# Fitting a minibinder to a Sel1 repeat protein

The site on this Sel1 repeat-containing protein from Commensalibacter communis posed a mixed chemical problem. Its helices placed aromatic and aliphatic side chains beside charged ones, with a polar loop nearby. A binder had to cover the greasy parts while offering partners to any polar groups it took away from water.

Target sequence: MKNKQGFRGIKKLEEWLLKAANKGNANDQYELALYYINNSDSSVHNKAVVWMTKAADQDLTQAQIDLGQWYFKGKDGVEKNYNKAKVIFQKLADQGNVEGLYYLGLCYHLGYGVNKRVWC

Starting minibinder, 67 residues: DKIKEEAIELFDNEVDYILENTSSAKIRRQFTLRLYSKLNQVINAKSEKEALELIKQMKEIFEKFKQ

Backbone model:
């Protein structure tokens, strides 16, 4: 009703960004992920992870950094996953990326034997 | 809230203009995402003064696109 009328333009924007991202360009996928993660309704943040992952899989450096940080720090709607964060930061560190080296070091520093699936 | 509805209508109008007035998908997305980010800040604004300033910033971003 009123809320659906008031979100008409936002839904239209989502459709346009989705169309661009589905063509496969990593920058377009990254921008769609930012659209979802910046939404004031955190229930759609899981969609951000899907699209950020697609961009990161195409070696877009900023998408890899952001996705790694989301898994390392957690976000509303995005559960911490130190195993996934470590994999991403290891790849960045292997390329000499300073952000990757920094966060990979934090993963090893914080990694303990108990509940390894929650920690690096 | 009438200010939030005004911001949504402004966003809709600005996005429609951008989509009709550039052939560059990259420029279109960049400006549209900047406007969207401001719109979400309006939705989360804690005061009428803050919301109105954010709406002013939405208009400034749009004027920069038109240049």
């Amino acid at each position: 009703m009123k809320n659906k009328q008031g979100f008409r333009g936002i839904k239209k924007l989502e459709e346009w960004l989705l169309k661009a991202a589905n063509k496969g360009n990593a920058n377009d996928q990254y921008e769609l992920a930012l659209y979802y993660i910046n939404n004031s309704d955190s229930s759609v943040h899981n969609k951000a992870v899907v699209w950020m992952t697609k961009a990161a899989d195409q070696d877009l450096t900023q998408a890899q950094i952001d996705l790694g940080q989301w898994y390392f720090k957690g976000k509303d709607g995005v559960e911490k996953n130190y195993n996934k964060a470590k994999v991403i930061f290891q790849k960045l560190a292997d390329q000499g990326n300073v952000e990757g080296l920094y966060y990979l070091g934090l993963c090893y520093h914080l990694g303990y034997g108990v509940n390894k699936r929650v920690w690096c | 809230d009438k200010i939030k509805e005004e911001a949504i209508e402004l966003f809709d109008n600005e996005v429609d203009y951008i989509l009709e007035n550039t052939s560059s998908a990259k420029i279109r997305r960049q400006f549209t995402l900047r406007l969207y980010s401001k719109l979400n800040q309006v939705i989360n604004a804690k005061s009428e003064k803050e919301a109105l300033e954010l709406i002013k910033q939405m208009k400034e971003i749009f004027e920069k696109f038109k240049q």

Every structure and binding effect described here was computed, not measured. Each round was compared with the template, meaning the best design up to that point.

## Round 1

Glutamate went in place of Leu19, on the binder's first helix. The starting design had no reliable docked pose, so the leucine had no contacts to report. The modeled complex suggested that the replacement tightened binding greatly, and it became part of the template.

Glu19 formed a salt bridge with target Lys12 and lay against that lysine and target Trp16. A complementary charge probably helped fix the helix in one position.

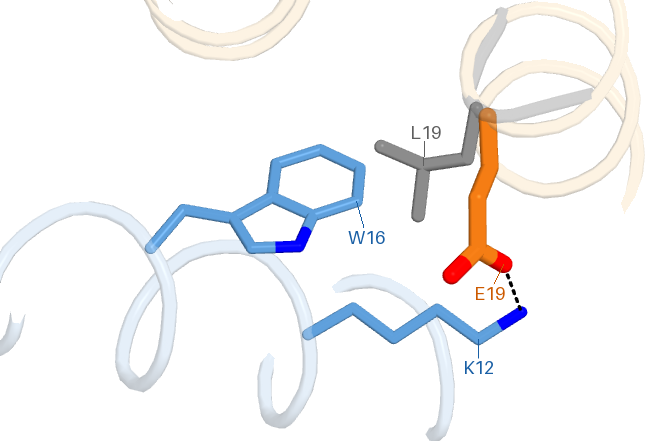
Glutamate (orange) in place of Leu19 (gray) beside target Lys12 and Trp16 (blue), with the old binder overlaid on the new pose. Here and below, any dashes link polar atoms that lie close in one sampled model; the text follows the consensus of the predictions, so the two can differ.

## Round 2

Lysine went in place of Tyr36, which reached from the second helix to target Ile10, Leu13 and Tyr35. The prediction classed this as strongly affinity-reducing, and tyrosine stayed.

No dependable pose remained. A flexible, charged chain was presumably a poor substitute for a ring among hydrophobic neighbors.

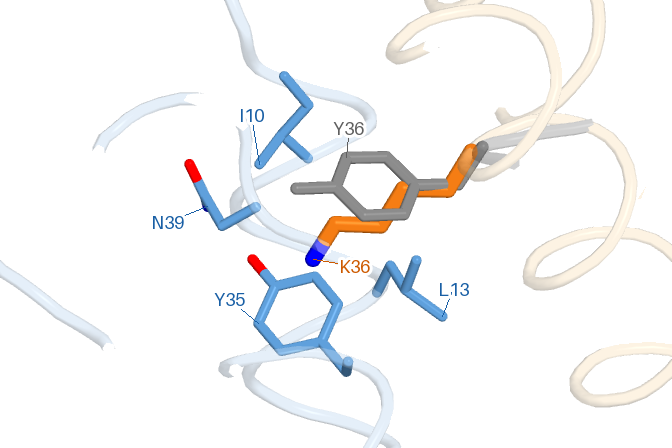
Lysine in place of Tyr36, overlaid on the template's pose near target Ile10, Leu13 and Tyr35.

## Round 3

The first helix received leucine in place of Ile8 and asparagine in place of Asp12. Ile8 had touched target Phe7, while Asp12 had paired with target Arg8 and hydrogen-bonded to the backbone from Phe7 through Gly9. Predicted affinity stood above the template's, so both were kept.

Leu8 covered target Gly6 as well as Phe7. Asn12 gave up the salt bridge but bonded to the backbone of target Gly6 and Gly9, and the second helix gained contacts with target Glu31 and Tyr35. An amide both donates and accepts hydrogen bonds, which may have suited the accessible backbone around glycine, though neither replacement was tested alone.

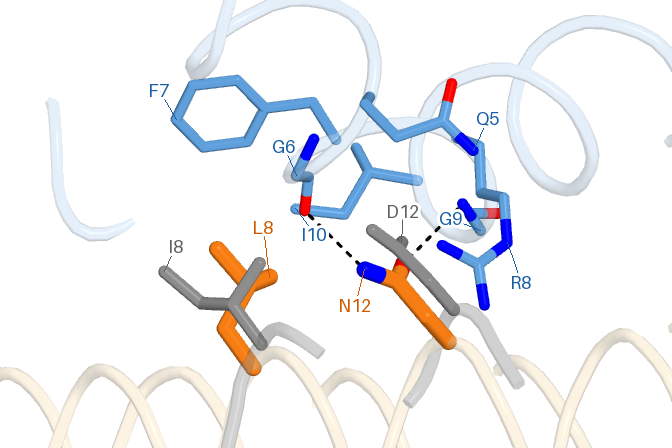
Leucine in place of Ile8 and asparagine in place of Asp12, along target Gln5 through Ile10.

## Round 4

Glutamate went in place of Asn44, a second-helix residue that only grazed target Ser40. Bearing it, the binder was predicted to bind with about the same strength, and the template was unchanged.

Glu44 rested more fully on that serine, but this peripheral contact apparently added little.

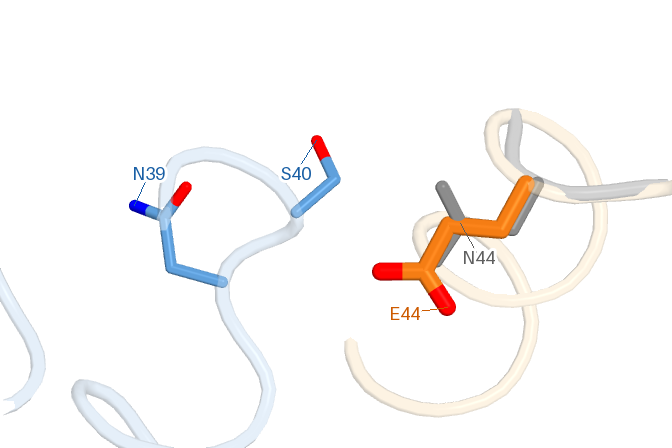
Glutamate in place of Asn44, near target Asn39 and Ser40.

## Round 5

This round put arginine in place of Leu8, glutamate in place of Asp16 and aspartate in place of Glu19. On the target, the leucine had covered Gly6 and Phe7, the aspartate had bridged Arg8 and Lys12, and the glutamate had met Lys12 and Trp16. Together the replacements compromised computed affinity, and none was kept.

The new arginine approached the like charge of target Lys2. Glu16 paired only with target Arg8, while Asp19 preserved its predecessor's contacts. Either repulsion or the lost salt bridge could have contributed.

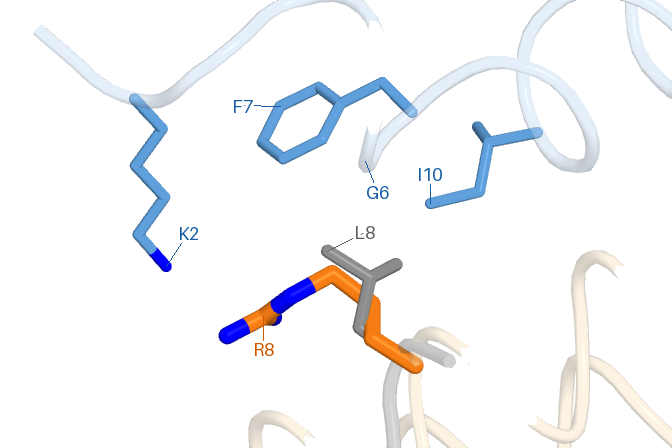
Arginine in place of Leu8, near target Lys2, Gly6 and Phe7.

## Round 6

Alanine went in place of Phe11 and phenylalanine in place of Leu39. The original residues, one from each helix, both touched target Ile10, and Phe11 also covered target Gly9. Modeled association was heavily disfavored relative to the template, which was retained.

The variant could not be docked with confidence. Shrinking one side chain while enlarging the other may have spoiled the fit around that isoleucine.

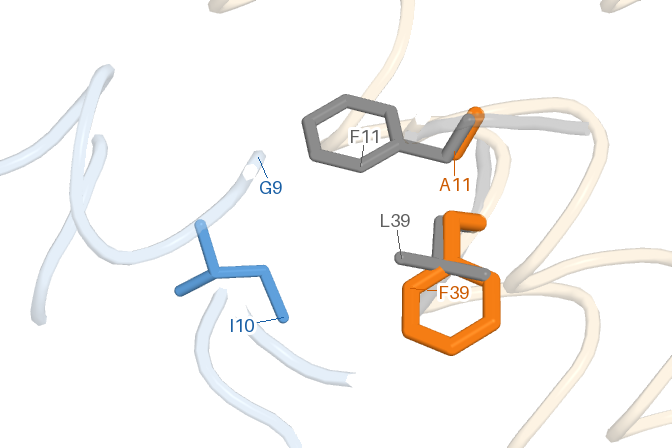
Alanine in place of Phe11 and phenylalanine in place of Leu39, overlaid on the template's pose near target Gly9 and Ile10.

## Round 7

The second helix took histidine in place of Arg28 and serine in place of Asn40. Arg28 had leaned on target Trp16, and Asn40 had touched target Asn38 and Asn39 while hydrogen-bonding to target Ser40. Modeling suggested much looser binding, and both were dropped.

No credible pose emerged. The shorter side chains might have failed to reach their partners, but their effects could not be separated.

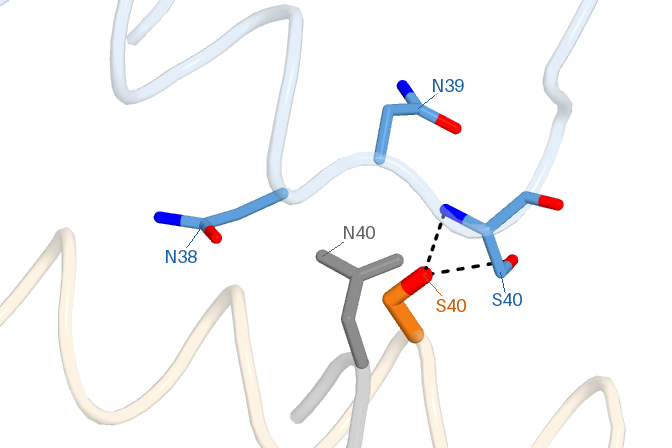
Serine in place of Asn40, near target Asn38, Asn39 and Ser40.

## Round 8

Phenylalanine in place of Leu39, a neighbor of target Ile10, was now tried alone. It was predicted to be roughly affinity-neutral, and leucine stayed.

The ring only brushed the isoleucine. Since this was tolerated, removing Phe11 was the likelier cause of the loss in round 6.

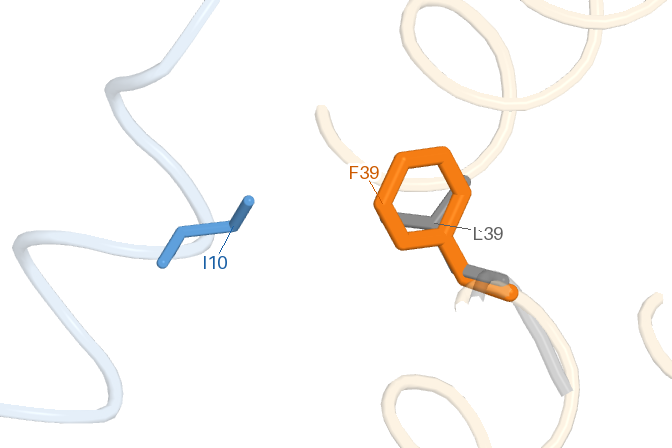
Phenylalanine in place of Leu39, beside target Ile10.

## Round 9

Isoleucine went in place of Thr32, tryptophan in place of Tyr36 and leucine in place of Asn44. Thr32 had touched target Leu13 and Trp16, and Asn44 had skimmed target Ser40. Besides its packing, Tyr36 had hydrogen-bonded to target Asn39 and the backbone of target Tyr35. Computed affinity fell far below the template's, and the set was discarded.

Ile32 kept the same partners and Leu44 met the serine, but Trp36 lacked the bond to Asn39. On the first helix, binder Asn13 and Val15 lost contacts, so added bulk may have shifted how the whole binder sat.

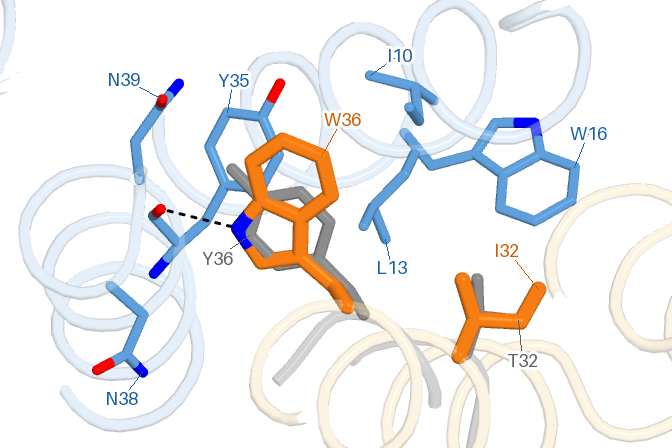
Isoleucine in place of Thr32 and tryptophan in place of Tyr36, near target Leu13, Trp16, Tyr35 and Asn39.

## Round 10

The replacements were aspartate in place of Glu9, isoleucine in place of Leu33 and arginine in place of Tyr36. Glu9 had paired with target Arg8, Leu33 had touched target Glu31 and Tyr35, and Tyr36 had covered target Ile10, Leu13 and Tyr35. Expected affinity was severely compromised, so the template stood.

There was no trustworthy pose to inspect. As in round 2, a positive charge at position 36 was a plausible cause, though here it was not isolated.

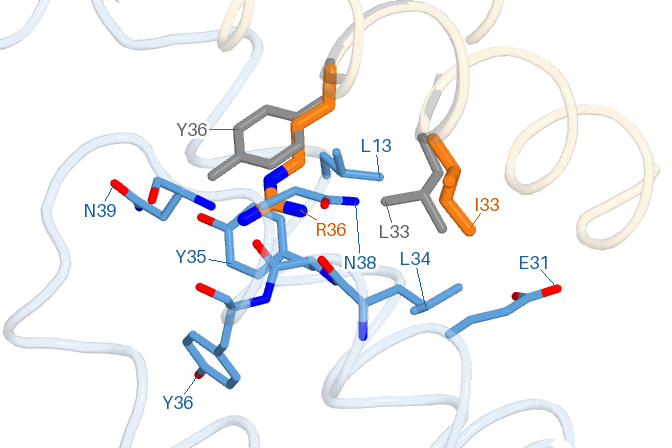
Isoleucine in place of Leu33 and arginine in place of Tyr36, overlaid on the template's pose near target Leu13, Glu31 and Tyr35.

## Round 11

Valine went in place of Thr32, which lay against target Leu13 and Trp16. Predicted association was on par with the template, and threonine stayed.

Val32 held both contacts, although binder Val15 lost touch with target Lys12. These side chains are similar in shape, so the threonine hydroxyl seemed dispensable.

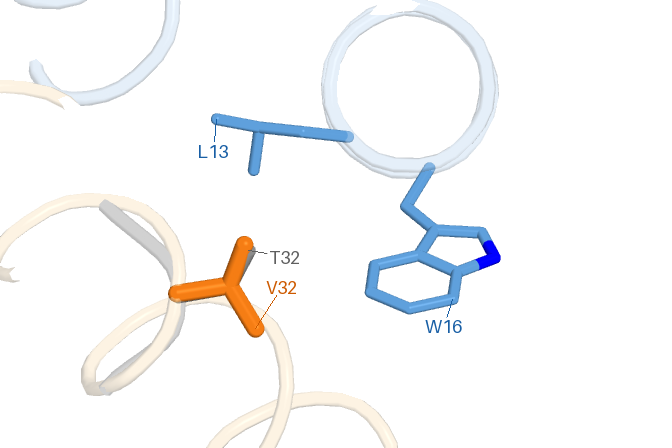
Valine in place of Thr32, beside target Leu13 and Trp16.

## Round 12

Threonine went in place of Leu8, which covered target Gly6 and Phe7. The modeled complex pointed to looser binding, and leucine was retained.

Thr8 scarcely reached the glycine and lost the phenylalanine, while binder Tyr36 parted from target Asn38. Position 8 appeared to need a longer nonpolar side chain.

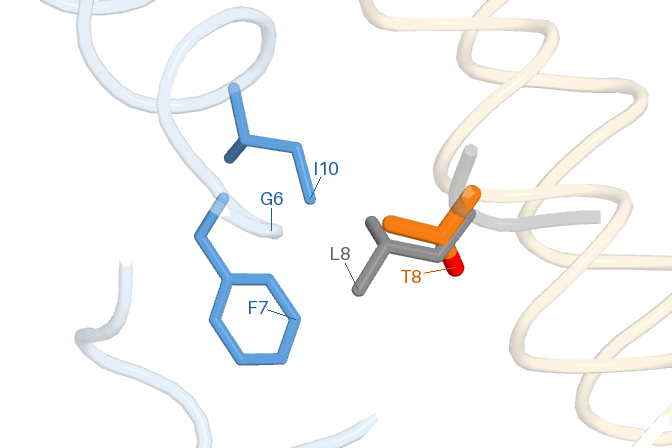
Threonine in place of Leu8, near target Gly6, Phe7 and Ile10.

## Round 13

Tyrosine went in place of Glu5, tryptophan in place of Leu33 and aspartate in place of Asn44. Glu5 had no steady partner, Leu33 had met target Glu31 and Tyr35, and Asn44 had grazed target Ser40. The combination was computed to be affinity-reducing and was set aside.

Neither Tyr5 nor Asp44 made lasting contact. Trp33 lay on target Leu17, Leu34 and Tyr35, while binder Arg29 and Gln30 lost their polar links to target Glu31. The large ring may have displaced them.

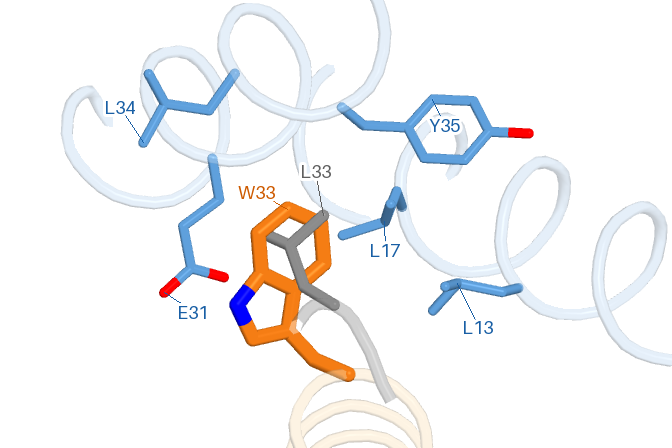
Tryptophan in place of Leu33, near target Leu17, Glu31, Leu34 and Tyr35.

## Round 14

Tryptophan went in place of Asp16, the acid bridging target Arg8 and Lys12. Modeled affinity stood below the template's, so aspartate stayed.

The new ring found no stable partner. Binder Asn12 and Asn13 also lost contacts with target Arg8, suggesting that the acid had helped hold that arginine in position.

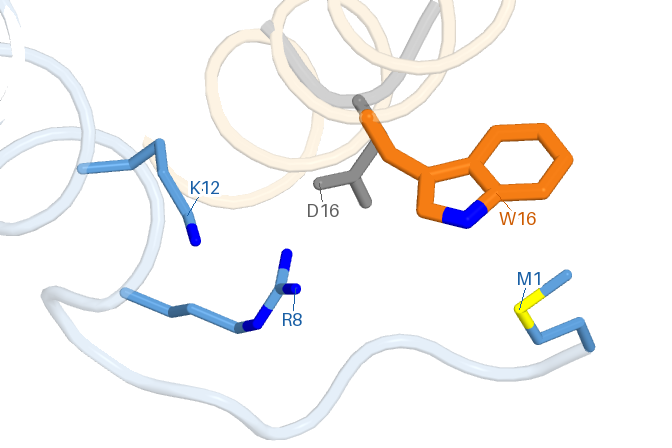
Tryptophan in place of Asp16, near target Arg8 and Lys12.

## Round 15

Glutamine went in place of Asn40, which touched target Asn38 and Asn39 and hydrogen-bonded to both backbone and side chain of target Ser40. With this replacement the binder was predicted to bind more strongly, and it became the template.

Gln40 had the same partners, so the contacts did not explain the gain. Its extra methylene might have allowed more relaxed hydrogen-bond geometry.

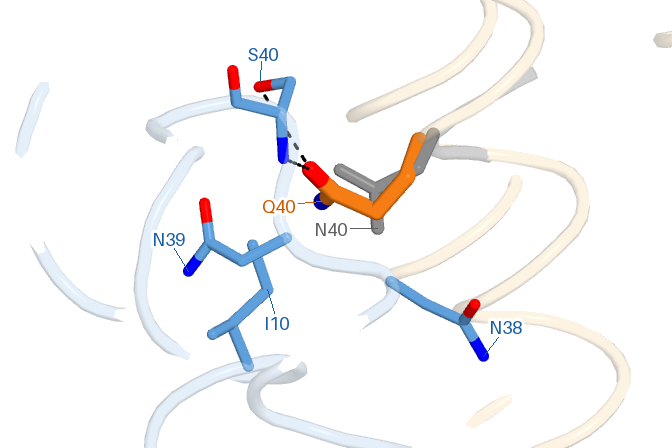
Glutamine in place of Asn40, near target Asn38, Asn39 and Ser40.

## Round 16

Isoleucine went in place of Leu33, which rested on target Glu31 and Tyr35. Introduced alone, it lowered computed affinity and was not kept.

Ile33 touched target Leu13, Leu17 and Glu31 but no longer Tyr35, and binder Gln40 lost contact with target Asn38. Because leucine and isoleucine are isomers, branching probably mattered more than hydrophobicity.

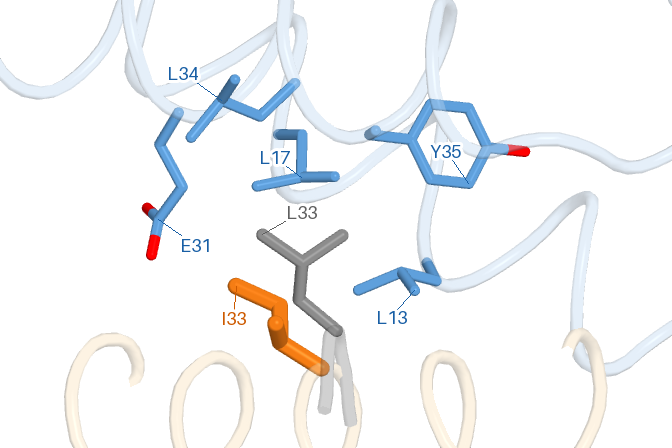
Isoleucine in place of Leu33, near target Leu13, Leu17, Glu31 and Tyr35.

## Round 17

Isoleucine went in place of Asn12, leucine in place of Asn13 and arginine in place of Tyr36. Asn12 had bonded to the backbone of target Gln5 and Gly9, and Asn13 to target Arg8. Tyr36 had spanned the target's hydrophobic patch and bonded to its Asn39. Predicted association was strongly disfavored, and the template remained.

The variant lacked a convincing pose. Every variant that put a positive charge at position 36 had fared this way, although losing both amides could also have hurt.

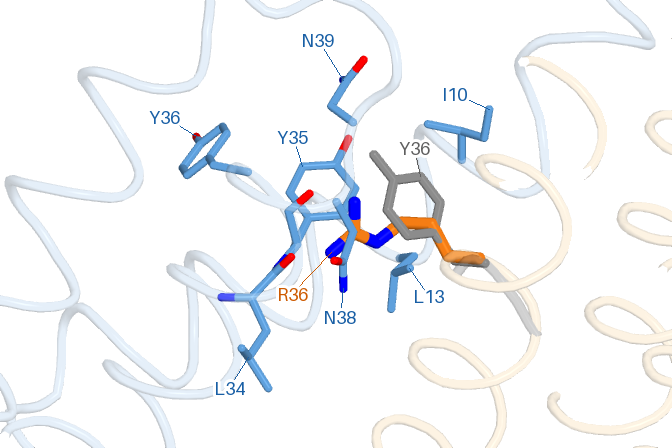
Arginine in place of Tyr36, overlaid on the template's pose near target Ile10, Leu13, Tyr35 and Asn39.

## Round 18

The second helix received asparagine in place of Arg29, serine in place of Thr32 and isoleucine in place of Leu35. In this template Arg29 lay across target Trp16, Leu17 and Ala20 and paired with target Asp28. Thr32 touched target Leu13 and Trp16, and Leu35 had no regular target contact. The model suggested tighter binding, and all three were carried forward.

Asn29 touched only target Leu17, Ser32 only target Leu13, and Ile35 stayed off the interface. Binder Val15 and Glu19 also lost packing against target Lys12. These sparser contacts did not account for the gain, though smaller side chains may have let the helix settle more comfortably.

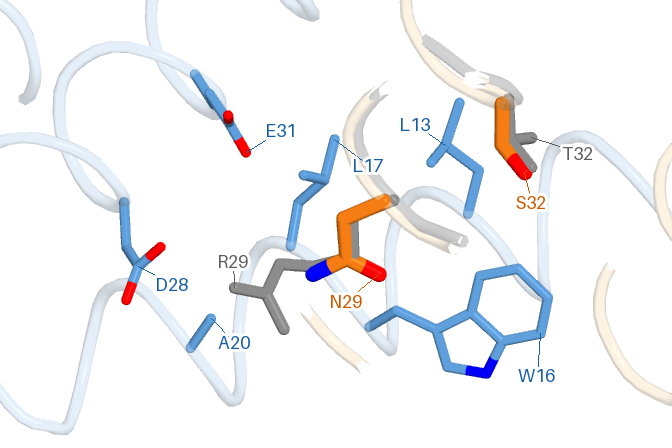
Asparagine in place of Arg29 and serine in place of Thr32, near target Leu13, Trp16, Leu17 and Asp28.

## Round 19

Valine went in place of Glu9, proline in place of Asn13 and isoleucine in place of Leu33. Glu9 had brushed target Arg8, Asn13 had hydrogen-bonded to it, and Leu33 had touched target Glu31 and Tyr35. The set was predicted to be sharply affinity-reducing and was rejected.

No reliable complex resulted. Proline lacks a backbone amide hydrogen and may have distorted the first helix, adding to the penalty seen for Ile33 alone.

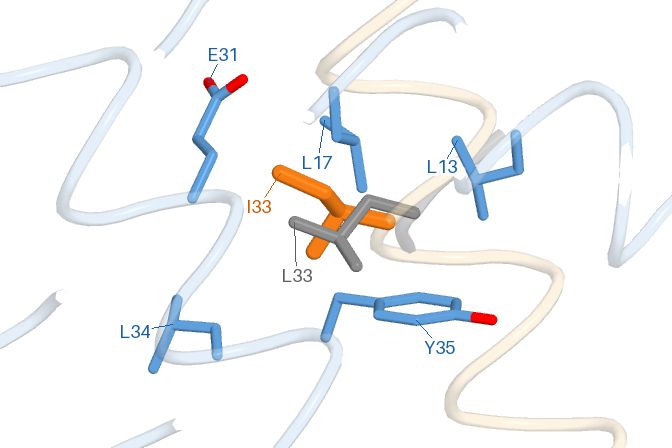
Isoleucine in place of Leu33, overlaid on the template's pose near target Leu13, Glu31 and Tyr35.

## What the predictions favored

The best design came from round 18 and was predicted to bind far better than the start. It carried Leu8, Asn12, Glu19, Asn29, Ser32, Ile35 and Gln40.

Final sequence: DKIKEEALELFNNEVDYIEENTSSAKIRNQFSLRIYSKLQQVINAKSEKEALELIKQMKEIFEKFKQ

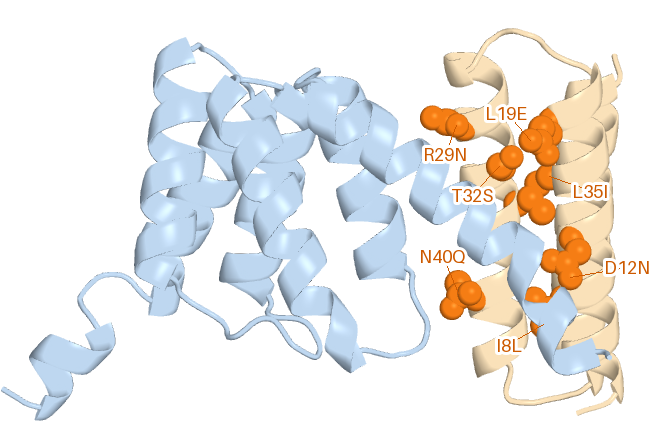
The final complex, with the target pale blue, the binder pale orange and side chains differing from the start as orange spheres.

On the binder's first helix, the predictions favored leucine at 8 and phenylalanine at 11 over the target's Gly6 to Ile10 stretch. Amides at 12 and 13 engaged the target's backbone and Arg8, while acids at 16 and 19 answered the positive patch formed by target Arg8 and Lys12.

On the second helix, they favored tyrosine at 36, which combined hydrophobic packing with hydrogen bonds, along with leucine at 33 against target Glu31 and Tyr35 and glutamine at 40 against the polar loop. Smaller residues at 29 and 32 were favored only as a set with Ile35. Positions 39 and 44 tolerated the single replacements tried.

The predictions argued against a positive charge at 36, a short polar residue at 8, isoleucine at 33 and a bulky ring in place of the acid at 16. With less certainty, because they came in combinations, they also discouraged arginine at 8, alanine at 11, proline at 13 and tryptophan at 33 or 36.